# Designing a minibinder for the pierisin lectin domain

The target is a ricin B-type lectin domain of pierisin, a protein from the butterfly Pieris brassicae. Its binding site is mostly loops, with some strand residues. None of these binders has been made or tested, so all structures and outcomes are predictions.

Target sequence: FRPIMDGDYNIFNLDLPNQVVDFSNQPDLLVHGHEFCDNENQTWHFTYNSTYHAYKIWSGRKSNLLLTWDSNATSKEMVVRAYTESRSKNQYWRIEQTGSKSYKLRNLENSNMILGLTNVSTSYGGLNLMVQDDSNGNSNLHSDWDIK

Starting 94-residue binder: GPTKEEIEKMQDLYIEIQEKLNKVEDEEDDEDVKVSITVKGKTFNLEVKKEDAKELIRKIQEVMYKAVGKMSLEEVENAVIKVLEEFLEWKKKQ

Co-folded model of the target and the binder:
């Protein structure tokens, strides 16, 4: 069903303390995990699509950009970026409520792929944010989020 | 490191390049596509096969990806121009 009303939220990781989904300052539009500092890089606008039963998740900093799994066929990358709207399903996320304040975000391009955070630092001052197959092997992927 | 203004300009260029790729991917496979790319006020206009346009745009994205944390805005822009100029040289020889 529709567990989240449309609106503006932060996306907090439930396992890694004080970490949120953050639109980085990197030129390649990388989205990463970052310490919460309540700025526009960390604000995301959720809009529900009733045909797909999935959400577009718009950047609060650049409101024409969407949280997107960069599923580039050439690279098969697992990274998440903020990209302008396209026809691709990689910009739609199904939100599964797994507890009263716990959610998983599944990418519509491949419903096995869930949004997760590792505790591995990047050279950019954040933590690696990626999509990964939901099969059991998640020792380094923290995929439970509070959307508030 | 880069200033906030330089970061914004780099991100805007990357956004434009991604939009070009999206448009090329929407085109029919059996037709030439028109691509227009502007960098440092210099405009490159191309009419080429879809596959060649996709290859060019992906090379531009690769240059910009490799520049992350390593190059100034001007260095990135010059590297993108170099890719475009090399592509035009290749096309002339076809």

Helix 1 of the binder lies across the target's Phe23 to Leu29 stretch and reaches its Arg61, Lys62, Tyr83 and Thr84. Helix 2 and the following loop sit beside target Asp28. Each mutant is made from the running best, initially this starting design. Residues belong to the binder unless marked as the target's.

## Mutant 1

Q: Would Q11P/D12E/D26W make the binder better?

A: Probably not; it looks far worse, with no reliable binding mode. All three sit in helix 1. Originally, Gln11 hydrogen-bonds to target Arg61 and the backbone of target Ser24 and Gln26, Asp12 forms a salt bridge with target Lys62, and Asp26 grazes target Arg87. Proline cannot make those hydrogen bonds and disrupts helices, making it the likeliest cause.

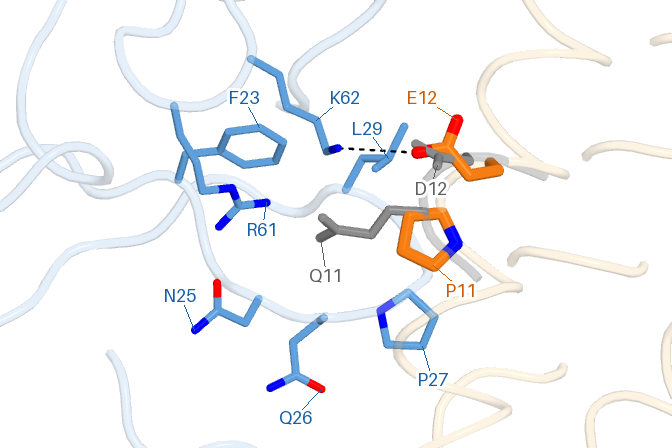
Q11P/D12E near target Gln26, Arg61 and Lys62, with old side chains gray, new ones orange and target residues blue. Dashes in these pictures mark polar contacts in a single prediction; the text counts only contacts that most of the models share.

## Mutant 2

Q: Does E19K gain or lose predicted affinity?

A: Neither; predicted affinity is conserved. Lysine rests against target Thr84 as glutamate does, suggesting that charge matters little at this helix 1 position. New hydrogen bonds from Gln18 and Arg58 bring no evident benefit.

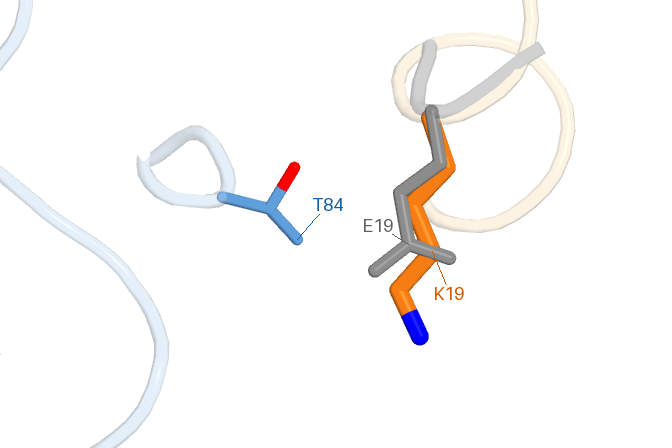
E19K beside target Thr84.

## Mutant 3

Q: Is E8V/Q11D predicted to bind more strongly than the running best?

A: No, far more weakly, and its placement is uncertain. Valine cannot keep Glu8's salt bridge from helix 1 to target Lys62. Aspartate is shorter than Gln11 and cannot donate hydrogen bonds to the target backbone. Either loss could be responsible.

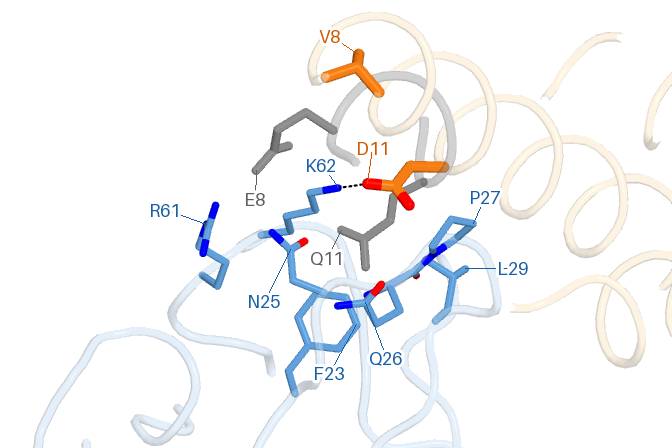
E8V/Q11D near target Gln26, Arg61 and Lys62.

## Mutant 4

Q: Does D26Q/R58Y leave predicted binding better or worse?

A: Neither; it looks about equal. Gln26 gives up a marginal contact with target Arg87, and neither arginine nor tyrosine at 58, in helix 2, steadily engages the target. Both positions appear peripheral here.

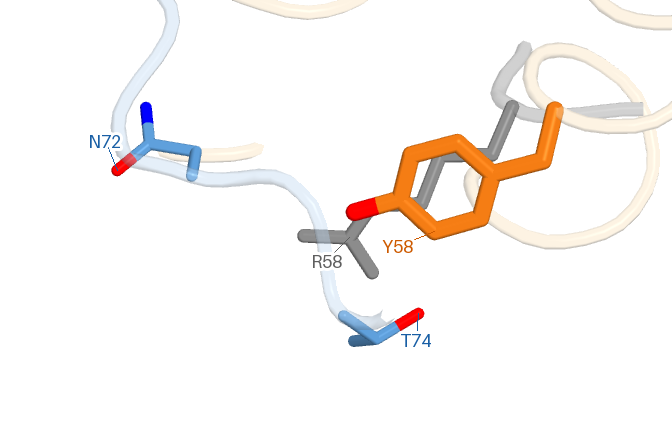
R58Y near target Asn72 and Thr74.

## Mutant 5

Q: How does predicted affinity change with I7M/Q11N/V68I?

A: It falls sharply, and no dependable complex emerges. In the running best, Ile7 in helix 1 touches target Asn25, and Val68 in the loop meets target Gln26, Pro27, Asp28 and Tyr124. Asn11's shorter reach or Ile68's extra bulk may spoil the fit, but the effects cannot be separated.

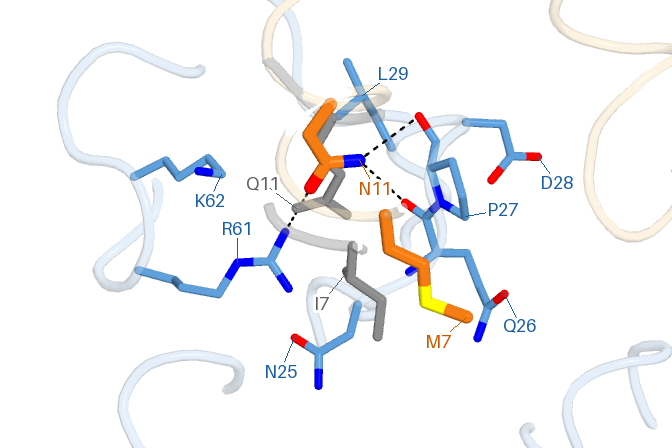
I7M/Q11N near target Asn25, Gln26 and Pro27.

## Mutant 6

Q: Would E8K/V68M improve the binder?

A: Probably not; it looks far worse and has no trustworthy pose. Lys8 would replace attraction to target Lys62 with repulsion, while Met68 may crowd the target loop around Pro27. Either could explain the result.

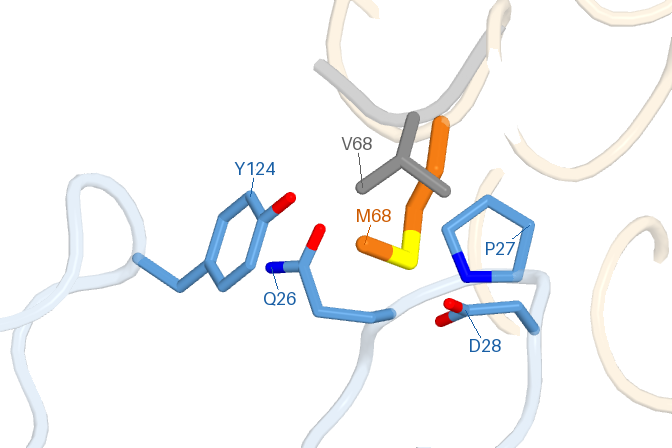
V68M laid onto the earlier design's pose, beside target Gln26, Pro27, Asp28 and Tyr124.

## Mutant 7

Q: Is Y14L expected to gain or lose affinity?

A: It gains predicted affinity and becomes the running best. Tyr14, in helix 1, touches target Pro27, Asp28, Leu29 and Tyr83; leucine keeps only Asp28 and Leu29. Gln11 loses some hydrogen bonds, but Gln18 gains one to the backbone of target Thr84, and Ile7 shifts onto target Pro27. The smaller hydrophobic side chain may let this helix settle differently.

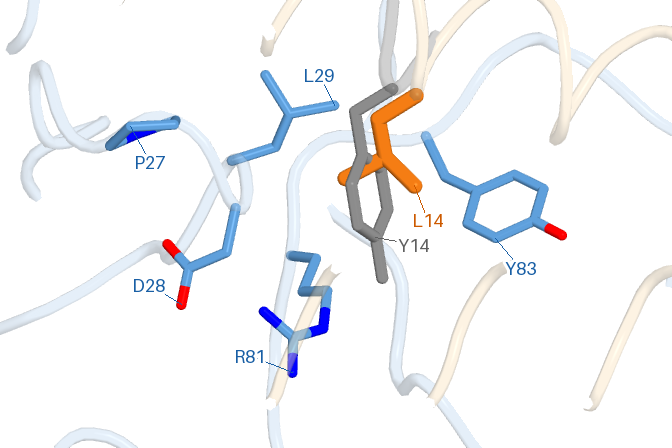
Y14L near target Asp28, Leu29 and Tyr83.

## Mutant 8

Q: Is R58M a stronger binder in the prediction?

A: No, it looks equivalent. Arg58 now touches target Asn72, whereas methionine touches target Thr74. Contacts elsewhere come and go, and this edge position again seems tolerant.

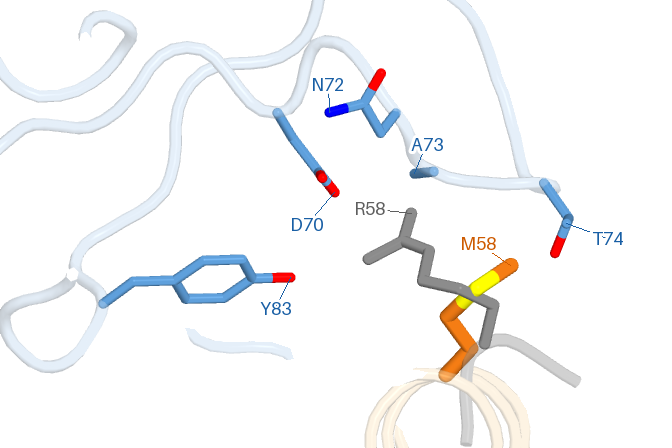
R58M near target Asn72 and Thr74.

## Mutant 9

Q: Does V68G make modelled binding better or worse?

A: Better, so it is carried forward. Valine lies against target Pro27 and Asp28, while glycine only brushes target Gln26 and Tyr124. Ile7 and Gln11 gain contact with target Gln26, and Gln11 recovers its hydrogen bond to the target's Ser24 backbone. Removing bulk may help helix 1 seat, consistent with the poor mutants carrying larger residues at 68.

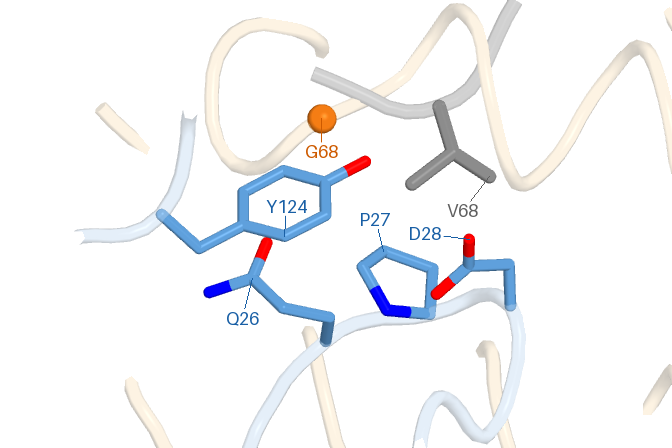
V68G beside target Gln26, Pro27, Asp28 and Tyr124.

## Mutant 10

Q: What happens to predicted affinity with K4M/E8T/I57A?

A: It falls. Met4, in helix 1, touches target Asn25 more than lysine does, but Thr8 loses the glutamate's salt bridges to target Arg61 and Lys62. That loss is a plausible cause. Position 57, in helix 2, has no steady target contact either way, though alanine could loosen the binder's own fold.

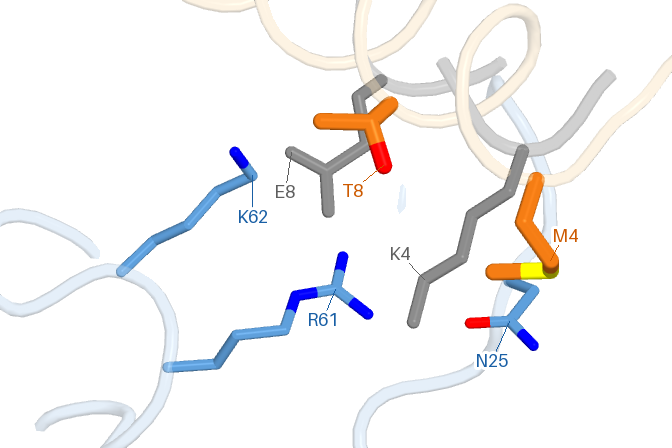
K4M/E8T near target Asn25, Arg61 and Lys62.

## Mutant 11

Q: Would L14Y/Y65E make a better binder?

A: Probably, yes; it becomes the running best. The restored Tyr14 hydrogen-bonds to target Tyr83. In helix 2, Tyr65 only skims target Asp28 and Tyr124, whereas glutamate forms a salt bridge with target Arg81, despite the like charges of target Asp28 and Asp70 nearby. Since leucine was previously favored at 14, Glu65 may supply the gain, but it is not tried alone.

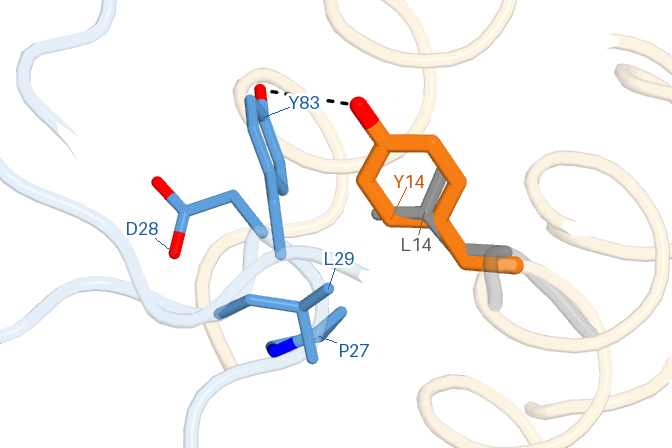
L14Y near target Asp28, Leu29 and Tyr83.

## Mutant 12

Q: Does E19S/G69Q gain or lose computed affinity?

A: It gains, and both replacements are kept. Ser19 gives up a hydrogen bond to target Asn64 and most contact with target Thr84. In the loop, Gln69 reaches further than glycine, lying against target Gln26 and hydrogen-bonding to the target's Asn25 backbone. Glu65 also no longer sits close to target Asp70. The new bond and reduced repulsion may both help.

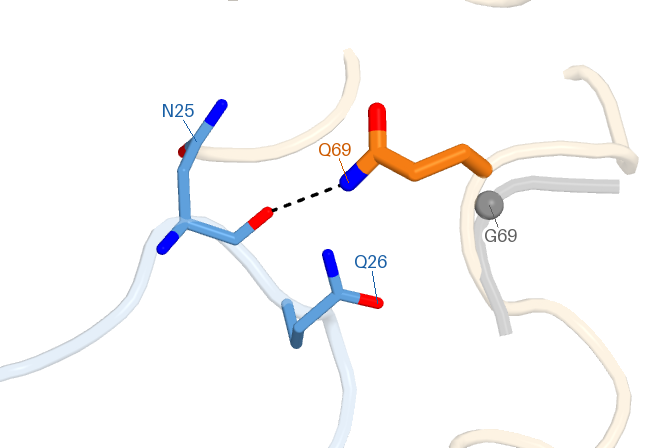
G69Q beside target Asn25 and Gln26.

## Mutant 13

Q: Is K4R/Q11L/D12G expected to be a stronger binder?

A: No, much weaker, with no convincing bound arrangement. Leu11 cannot make glutamine's hydrogen bonds, and Gly12 removes a salt bridge to target Lys62 and may destabilize helix 1. Lys4 only grazes target Asn25, so its replacement seems less likely to matter.

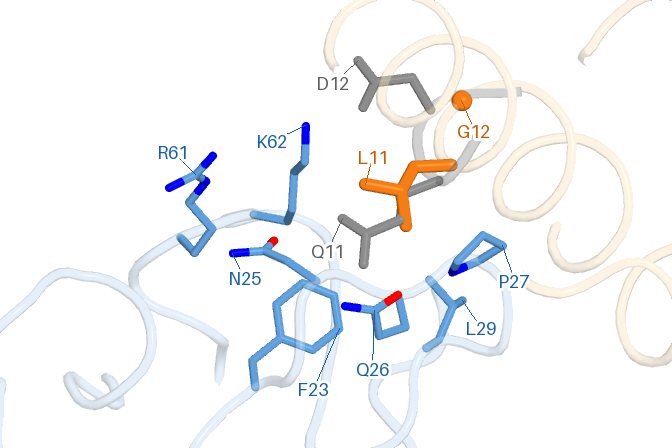
Q11L/D12G near target Gln26, Arg61 and Lys62.

## Mutant 14

Q: Does Q61L leave predicted binding better or worse?

A: Far worse. Gln61, in helix 2, touches target Arg81 and hydrogen-bonds to target Tyr83; leucine holds no lasting contact. Ile7 and Met64 also lose contact with target Pro27, suggesting that the disturbance spreads across the interface.

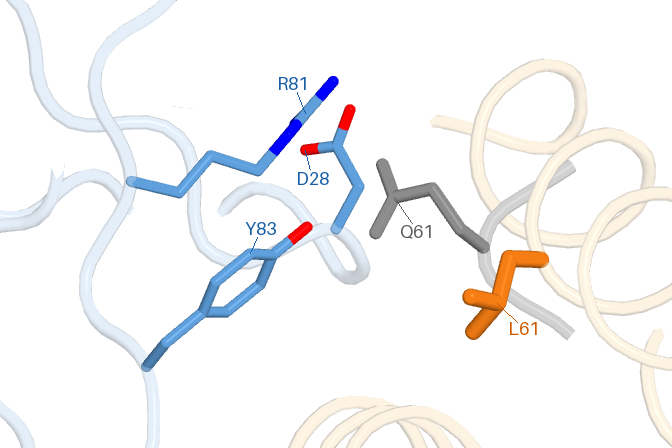
Q61L near target Asp28, Arg81 and Tyr83.

## Mutant 15

Q: How does I15V/Q18L affect predicted affinity?

A: It holds steady, and the running best stays. In helix 1, Val15 keeps target Leu29, Leu65 and Thr84 but loses target Lys62. Leu18 still meets target Tyr83 but cannot hydrogen-bond to target Thr84. New bonds from Asn22 and Asp26 to the target backbone may compensate.

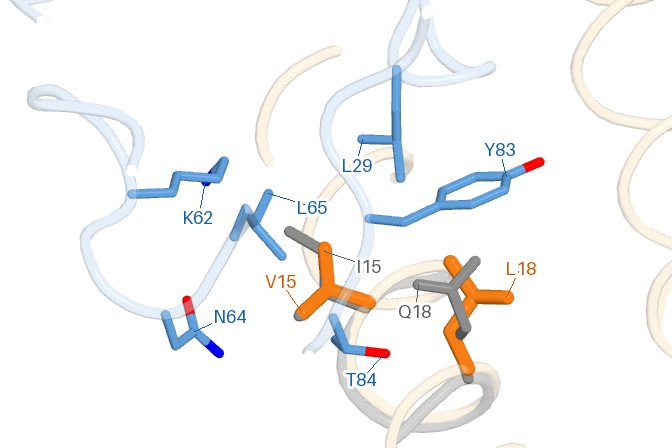
I15V/Q18L near target Leu29, Leu65, Tyr83 and Thr84.

## Mutant 16

Q: Would Y14L/E51D/Q61V make the binder better?

A: Probably, yes; all three are carried forward. Leu14 gives up target Tyr83, Val61 only lightly meets target Asp28, Arg81 and Tyr83, and position 51 in helix 2 stays off the interface. Asn22 and Asp26 gain hydrogen bonds to the backbone of target Thr84 and Arg87, respectively. Gln61's hydrogen bond is therefore dispensable here. Smaller residues at 14 and 61 may fit well together, though the contacts do not fully explain the contrast with Q61L.

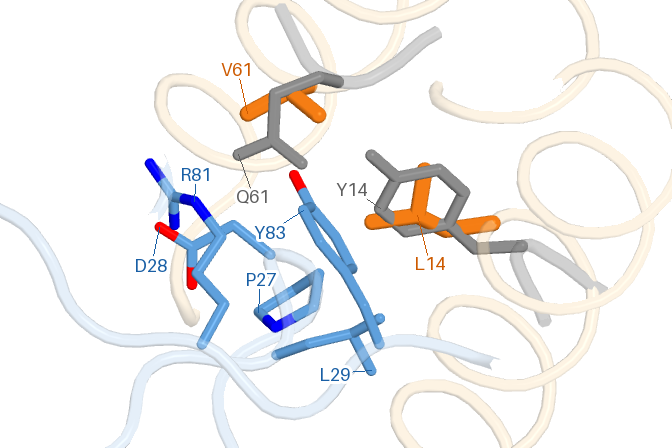
Y14L/Q61V near target Asp28, Leu29, Arg81 and Tyr83.

## Mutant 17

Q: Is Q11N/K54E predicted to gain or lose affinity?

A: It loses affinity in the prediction. Asn11 hydrogen-bonds to the backbone of target Gln26 and Pro27 but misses target Ser24 and Arg61, and Asp12 loses its salt bridge. Glu54, in helix 2, gives up only a faint contact with target Asn72, so the shorter amide at 11 is the likelier cause.

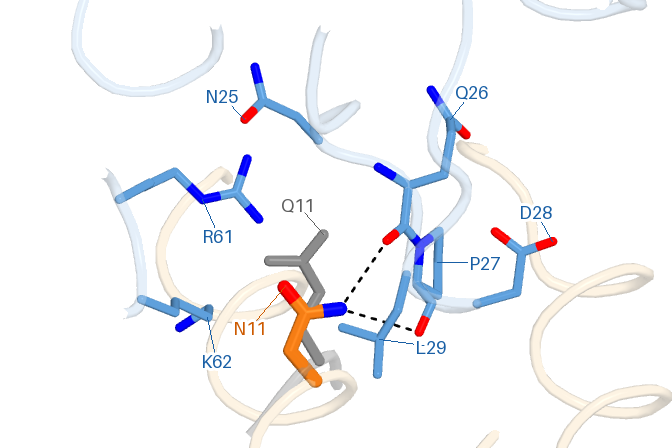
Q11N near target Gln26, Pro27, Leu29 and Arg61.

## What this target wants from a binder

Mutant 16 is the best design overall and is predicted to bind far better than the start, with a confidently modelled interface. It carries Y14L/E19S/E51D/Q61V/Y65E/V68G/G69Q.

Final sequence: GPTKEEIEKMQDLLIEIQSKLNKVEDEEDDEDVKVSITVKGKTFNLEVKKDDAKELIRKIVEVMEKAGQKMSLEEVENAVIKVLEEFLEWKKKQ

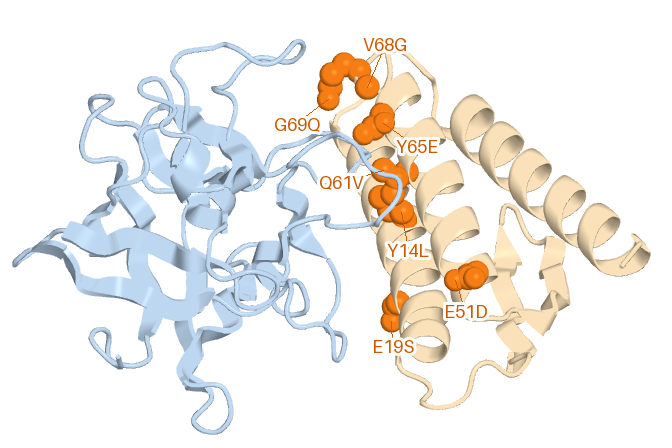
The final complex, with the target pale blue, the binder pale orange and side chains that differ from the start as orange spheres.

The predictions favor glutamine at 11, long enough to hydrogen-bond to both the target's loop backbone and its Arg61, flanked by acidic residues at 8 and 12 facing target Lys62. Every mutant that replaces one of these fares worse, although always with other replacements present.

They also favor hydrophobic residues at 7, 10 and 64 against target Pro27, and at 14 and 15 against target Leu29. Polar residues at 18, 22 and 26 follow the target's Thr84 to Arg87 loop, with some room for variation. The best design also has glutamate at 65 facing target Arg81, glycine at 68, and glutamine at 69 reaching the target's Asn25 backbone.

Positions 19 and 58 look tolerant, while the choices at 14 and 61 seem to depend on their surroundings. The predictions argue against shortening Gln11 or making it nonpolar, removing the acids near target Lys62, adding bulk at 68, and placing leucine at 61 alongside Tyr14.